# Nanobody design against a Bacillaceae SgrR family transcriptional regulator

Target, an SgrR family regulator (possibly a single domain): MMRYGTYYLQLCDLFSTEDLIEVPLTRLAEEWKITTRYAKKIIQELHKQQIIEWTPGRGRGNLSKLRLLYDKHEVVIGLAKEHVRKRKIQEAFSVIQTHAPEVKENFVDWLSDPSL

Starting nanobody and initial reference, numbered sequentially: QVQLVESGGGPVEAGGSLRLSCAASGRTTDIFRMAWFRQAPGKEREFLSVLSWFSGRISIADSVKGRFTMSRDPAKITVYLQMNGLKPEDTAVYYCAAMVYFGPYPSSNPRAYSDWGQGTQVTVSS

Co-folded model of the target and the binder:
Amino acid sequence: MMRYGTYYLQLCDLFSTEDLIEVPLTRLAEEWKITTRYAKKIIQELHKQQIIEWTPGRGRGNLSKLRLLYDKHEVVIGLAKEHVRKRKIQEAFSVIQTHAPEVKENFVDWLSDPSL
Amino acid sequence: QVQLVESGGGPVEAGGSLRLSCAASGRTTDIFRMAWFRQAPGKEREFLSVLSWFSGRISIADSVKGRFTMSRDPAKITVYLQMNGLKPEDTAVYYCAAMVYFGPYPSSNPRAYSDWGQGTQVTVSS
Repeated sequence: MMRYGTYYLQLCDLFSTEDLIEVPLTRLAEEWKITTRYAKKIIQELHKQQIIEWTPGRGRGNLSKLRLLYDKHEVVIGLAKEHVRKRKIQEAFSVIQTHAPEVKENFVDWLSDPSL
Repeated sequence: QVQLVESGGGPVEAGGSLRLSCAASGRTTDIFRMAWFRQAPGKEREFLSVLSWFSGRISIADSVKGRFTMSRDPAKITVYLQMNGLKPEDTAVYYCAAMVYFGPYPSSNPRAYSDWGQGTQVTVSS
């Protein structure tokens, strides 16, 4: 299960750069409309799950260095599948429509697989 | 469960080329990524390359970058490893692997992969 997966998708949307994101955690907190402490908790959890690489900034306000390890589409499909496992089909399609409608066909193929 | 079958291995002279194939069957809609590893006698499995199935994005290990390339057949659930400039130290069993879950392991770690083929032997003579 990917905790905070929707925040990961927001990182994908905010930073279309390919290799290294350099951003202060206060900037992410502003964007996410949460406290800096909670933003740090989110980043720590994504790092613990090895979904991102994270080098914290040294000193207050210094830039954190982040690397996104998964494609947006992989995460959208993975989150949608988790919703299906919890019997939340509408939430699964909602995450697809919101973040990557182009993966809908692949997801429907998975959902329709008769080996369920 | 995804079944993986590698083919294309065999003996080859140093400097030569081989193209390995890996065909997937079963619950192939579960696949997020497909990867190539190799294992020489007495060594741990070595990550070679990984393909993210939906995007087609490929990542290749530095040790073989420039000599090995990975590709897929978009009409089949099949990936390829093109190996050029082969050296005796490339002698190993080559494995195909499929990732069907996100887990706590990076794609270069064999533990990230739940389904493996039986392997195909590549032997490079000098």

All structures here, and the effect of each change on binding, come from computer prediction rather than measurement.

1. D30Y, in CDR1, is predicted to bind much more weakly than the reference. The binder's D30 hydrogen-bonds to target W110, and with tyrosine there the nanobody cannot be placed reliably. A short carboxylate probably suits the indole NH better than a bulky ring does.

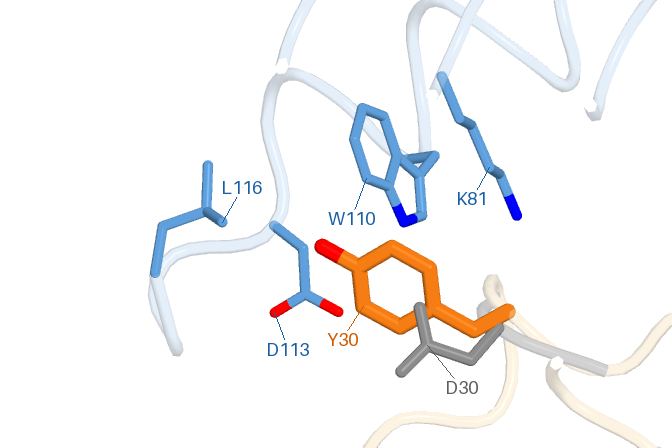
D30Y laid onto the reference pose, with the old side chain gray, the new one orange, and target K81, W110, D113 and L116 blue. Each close-up shows one of several predicted models, with close polar atoms joined by dashes; some don't hold up in repeat predictions, and the text doesn't count them.

2. S55N/F102R is predicted to bind far worse. In the reference, S55 of CDR2 hydrogen-bonds to target D71, while F102 of CDR3 rests against target M2, Y70, E74 and V75. The variant has no dependable pose. Arginine may fit that largely nonpolar patch poorly, but the two changes cannot be separated.

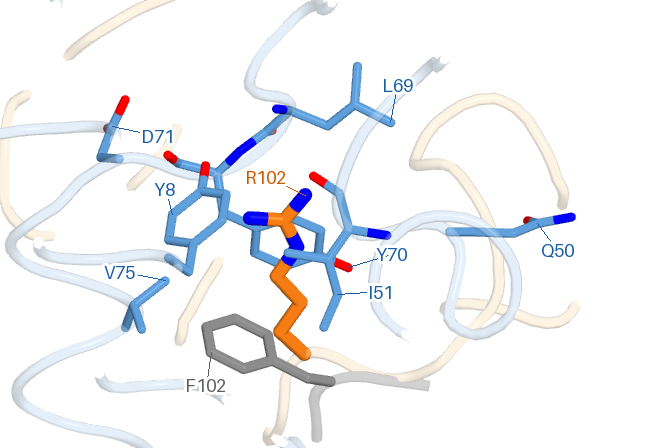
F102R laid onto the reference pose, among target residues including Y70, D71 and V75.

3. With D30E/S55Y, the nanobody is predicted to bind much more weakly. Both changes enlarge short side chains that hydrogen-bond to the target, at W110 and D71 respectively. No clear binding position emerges, perhaps because one or both bonds need the shorter reach.

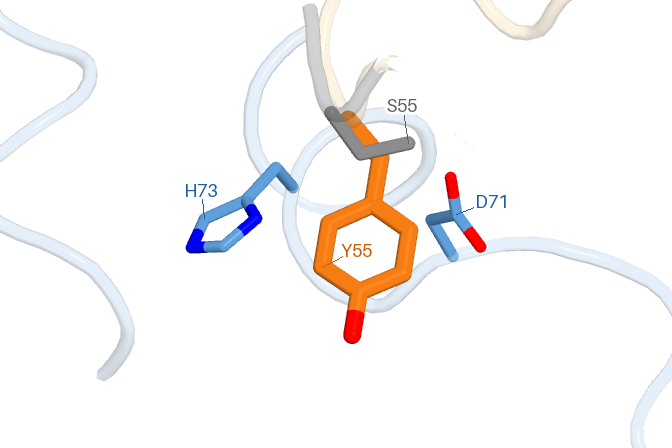
S55Y laid onto the reference pose beside target D71 and H73.

4. M99Q/N109S, both in CDR3, is predicted to bind worse. The binder's M99 only grazes target Y70, and its N109 has no consistent partner, yet the variant's placement becomes uncertain. These contacts do not explain the loss.

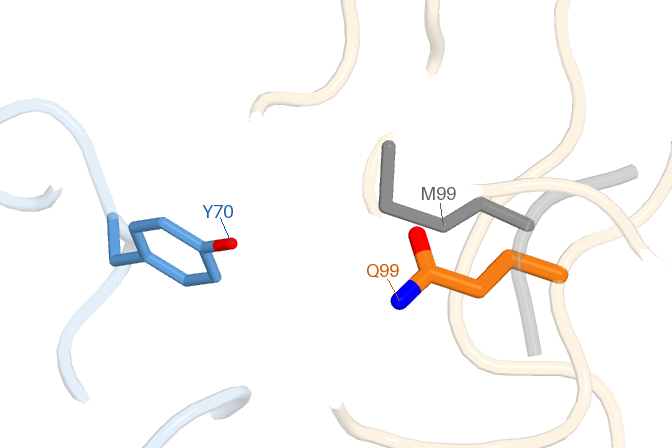
M99Q beside target Y70.

5. S52R/P104G is predicted to bind better and becomes the reference. In CDR2, R52 lies against target E74, replacing the serine's hydrogen bond. In CDR3, where proline only brushed target Q49 and Q50, G104 makes a backbone-to-backbone hydrogen bond with Q49, and the neighbouring G103 backbone gains one to target Y70. The binder's F54 also trades target H73 and V103 for E74. Glycine may let the loop settle closer, though either change could supply the gain.

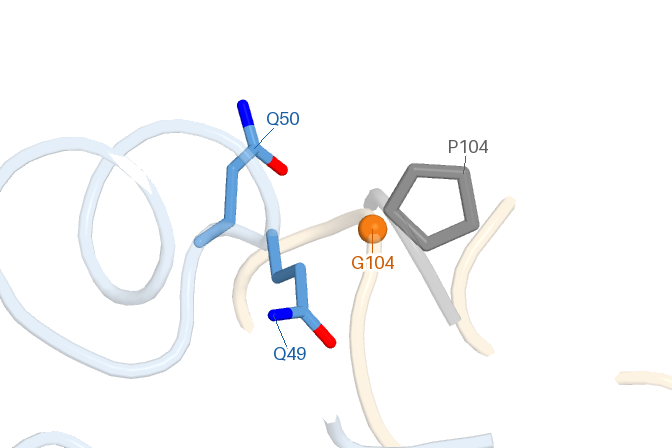
P104G beside target Q49 and Q50.

6. The D30Y/G103I variant is predicted to bind more weakly. Its pose shifts, and Y30 leans on target D109 in place of the hydrogen bond to W110. I103 loses the backbone bond to target Y70, while the binder's T29 no longer rests on target D109 and W110. New contacts from R52 to target L69 and D71 apparently do not compensate.

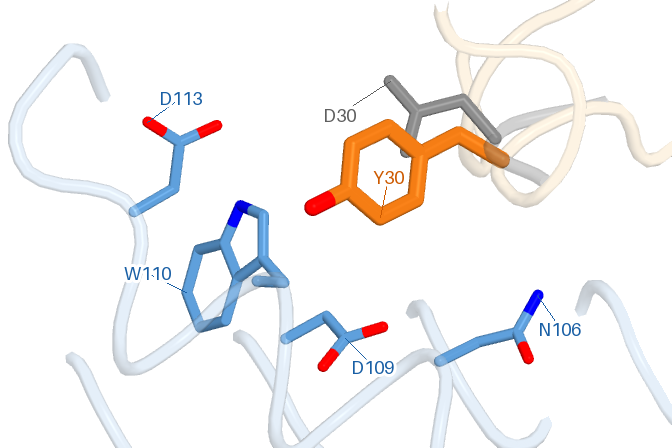
D30Y near target N106, D109, W110 and D113, with the old binder laid onto the new pose.

7. Y105G, a single CDR3 change, is predicted to bind far more tightly and is carried forward. Tyrosine only skimmed target Q50 and Y70, and glycine likewise skims these and L69. Elsewhere, R52 gains a salt bridge to target E18, F32 meets target Y70, and F54 regains target H73, although the hydrogen bonds from S55 and G104 disappear. Removing a large, little-used ring may let the loops seat better, but the local contacts alone do not explain so large a gain.

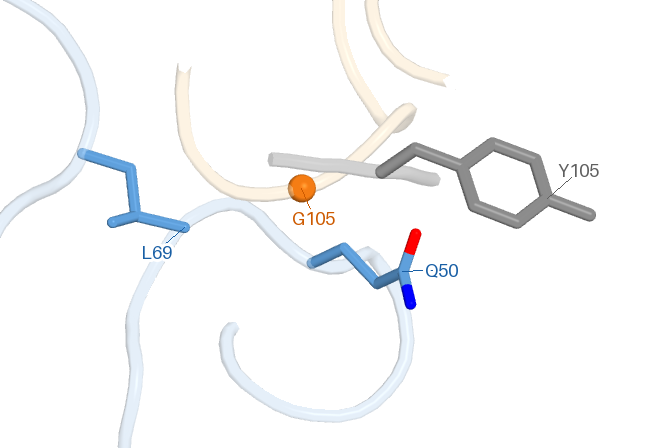
Y105G beside target Q50 and L69.

8. R33L, in CDR1, is predicted to bind far worse. R33 forms a salt bridge with target E74 and a hydrogen bond to the backbone of target L69. A leucine side chain can make neither, which plausibly explains why the variant finds no reliable pose.

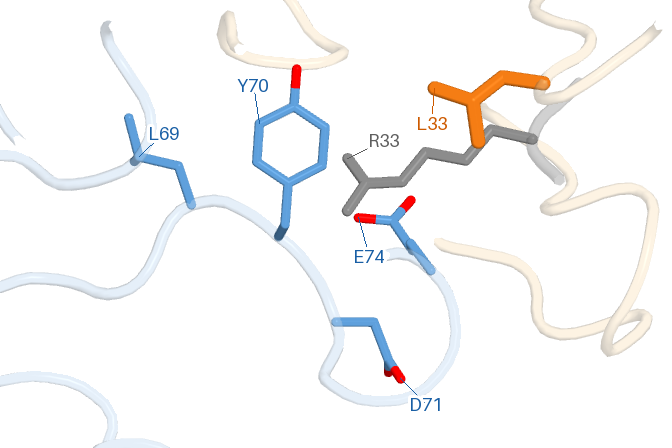
R33L with target L69, Y70, D71 and E74.

9. With R33K/F54P, the nanobody is predicted to bind more weakly. It takes a different pose, in which K33 keeps the salt bridge to target E74 but lacks the bond to L69. In CDR2, F54 covered target H73, E74, I77 and N106, whereas proline reaches only H73. Losing either arginine's branched hydrogen-bonding group or the broad aromatic ring could be responsible.

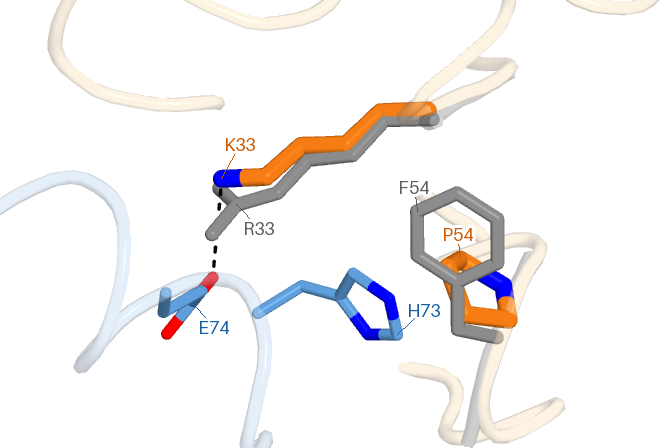
R33K/F54P near target H73 and E74, with the old binder laid onto the new pose.

10. F54L/S59W, both in CDR2, is predicted to bind worse. L54 still touches target H73, I77 and N106 but loses E74. S59 had a glancing contact with target E18, and tryptophan finds no lasting partner. Leucine may fill the site less fully, though W59 may carry its own cost.

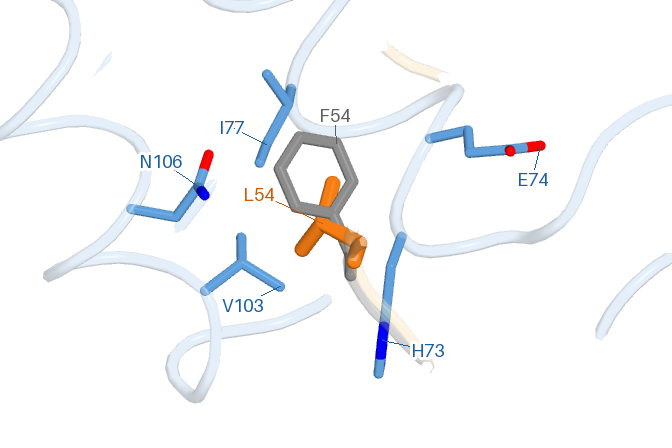
F54L with target H73, E74, I77, V103 and N106.

11. The R52G/S108T variant is predicted to bind more weakly. In the reference, R52 forms salt bridges with target E18 and D71, whereas glycine hardly reaches even E74. The binder's F54 also loses target H73. Position 108 of CDR3 has no regular target contact before or after, so the missing positive charge beside acidic residues is the likelier cause.

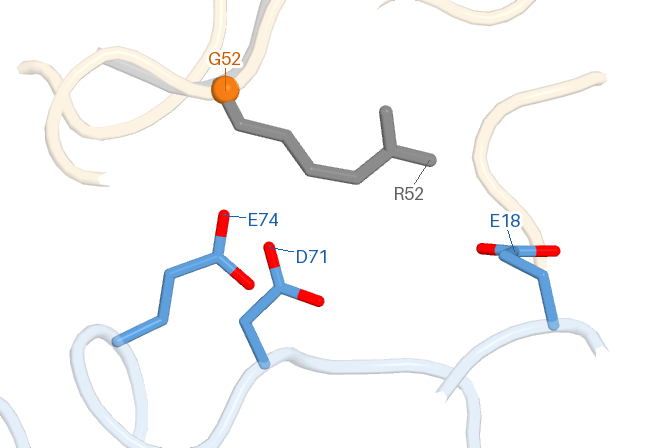
R52G with target E18, D71 and E74.

12. M99W/G104F is predicted to bind far worse. Both CDR3 positions go from light contact to closer engagement with target Y70, W99 by lying against it and F104 through a backbone hydrogen bond, while the binder's F32 loses Y70. The contacts do not account for so large a drop, though added bulk might strain the loop.

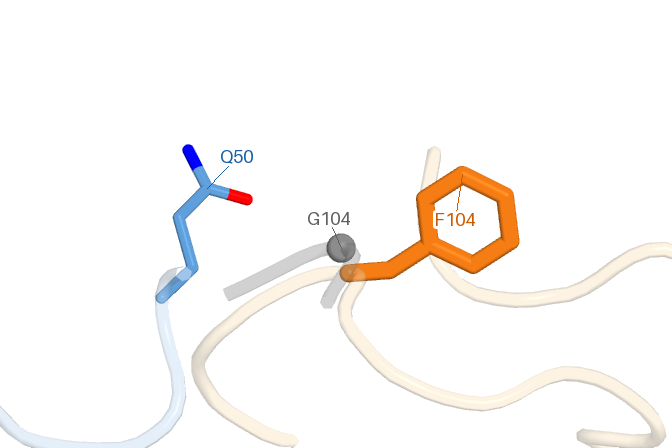
G104F beside target Q50.

13. With R33Y/G103A, the nanobody is predicted to bind much more weakly. Tyrosine cannot replace the salt bridge to target E74, and alanine may restrict the backbone through which G103 bonds to target Y70. No trustworthy pose remains. The result resembles R33L, although the alanine may contribute.

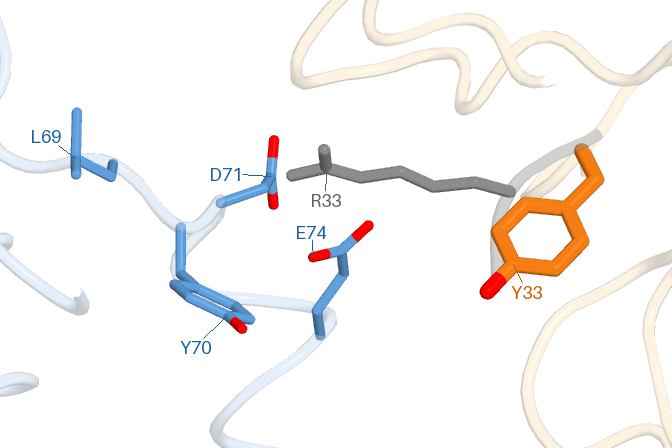
R33Y with target L69, Y70, D71 and E74.

14. F32Y/F102I is predicted to bind more tightly, and both changes join the reference. In CDR1, Y32 stays against target E74, exchanges Y70 for I77, and adds a hydrogen bond to K81, presumably through its new hydroxyl. I102 keeps the contacts with target M2, Y70, E74 and V75 and gives up G78, suggesting that this patch accepts a smaller hydrophobic residue. The binder's R33 and M99 now press against target Y70, and its R57 hydrogen-bonds to target T17. The gain cannot be assigned to either change alone.

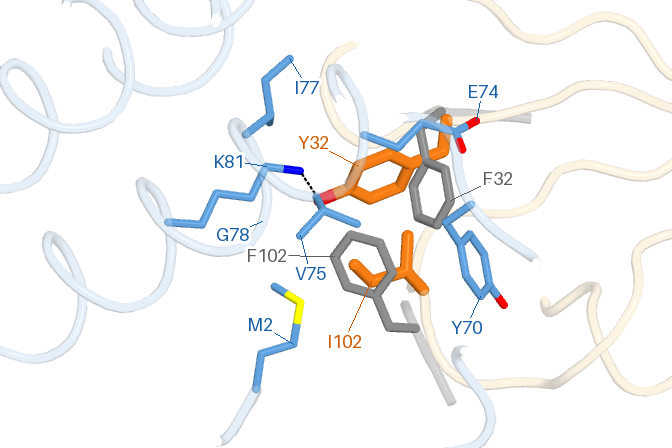
F32Y/F102I with target M2, Y70, E74, V75, I77, G78 and K81.

15. G104P, restoring the starting residue, is predicted to bind worse. The G104 backbone now hydrogen-bonds to target Y70, whereas proline makes only faint contact with Q50 and Y70. The binder's R27 also slips off target L116. Proline is rigid and has no backbone NH, and either property could cost that bond.

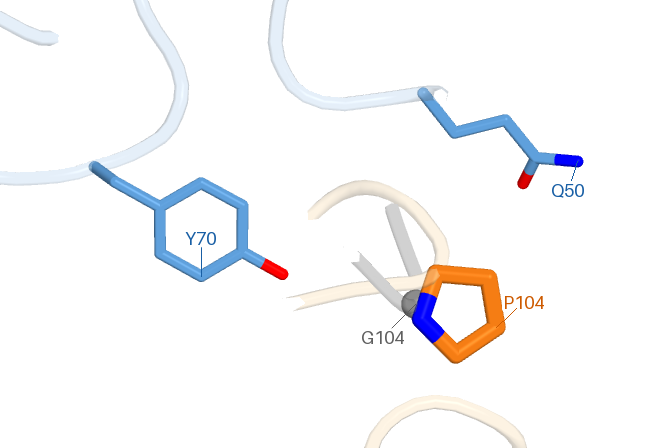
G104P beside target Q50 and Y70.

16. T29H/R33E, both in CDR1, is predicted to bind far more weakly. T29 sits against target D109 and W110 and hydrogen-bonds to D113, a space that histidine may crowd. E33 puts a negative charge where arginine paired with target E74, so repulsion is likely. The variant's pose is too uncertain to show new contacts.

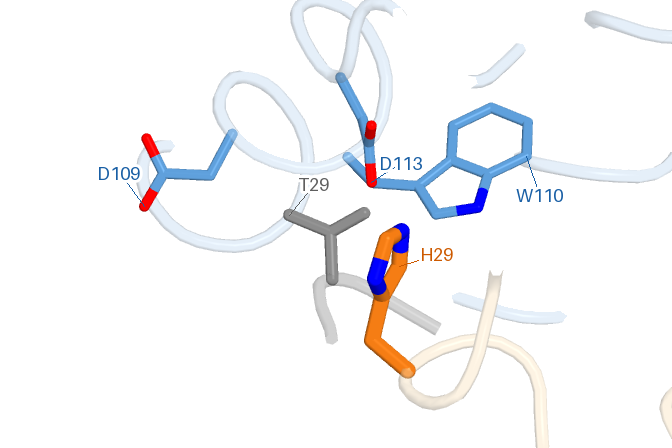
T29H with target D109, W110 and D113.

The best design comes from trial 14, carries F32Y/S52R/F102I/P104G/Y105G, and is predicted to bind far better than the starting nanobody, with a confidently modelled interface.

Final sequence: QVQLVESGGGPVEAGGSLRLSCAASGRTTDIYRMAWFRQAPGKEREFLSVLRWFSGRISIADSVKGRFTMSRDPAKITVYLQMNGLKPEDTAVYYCAAMVYIGGGPSSNPRAYSDWGQGTQVTVSS

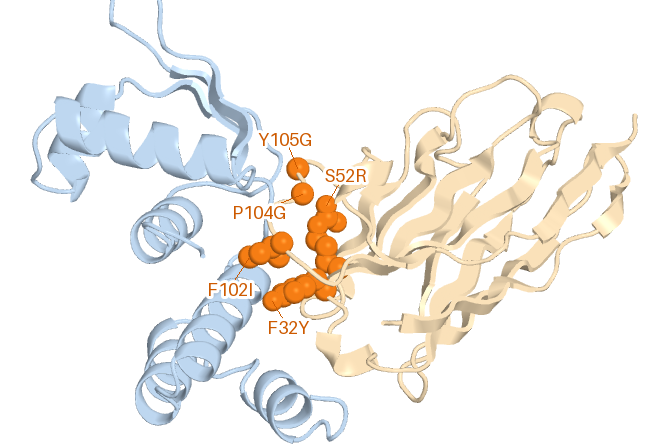
The final complex, with the target pale blue, the binder pale orange, and side chains that differ from the start as orange spheres.

The predictions favor positive charge facing the target's acidic E18, D71 and E74, supplied by the binder's R52, R57 and R33 respectively. The evidence is strongest for R33, which also bonds to the target's L69 backbone. They favor short polar residues at binder positions 29, 30 and 55, bonding to target D113, W110 and D71, though only position 30 was changed alone. Nonpolar contact comes from F54 beside target I77, from a hydrophobic residue at 102 against target M2, Y70 and V75, and from Y32, which also bonds to target K81.

In CDR3, the favored design has glycines at 103 to 105, whose backbone hydrogen-bonds to target Y70 and Q50. The clearest things to avoid are losing R33, tyrosine at 30 or 105, and proline at 104. Paired changes also argue, less directly, against bulk at 29, 55, 99, 103 or 104, smaller residues at 54, glycine at 52 and arginine at 102.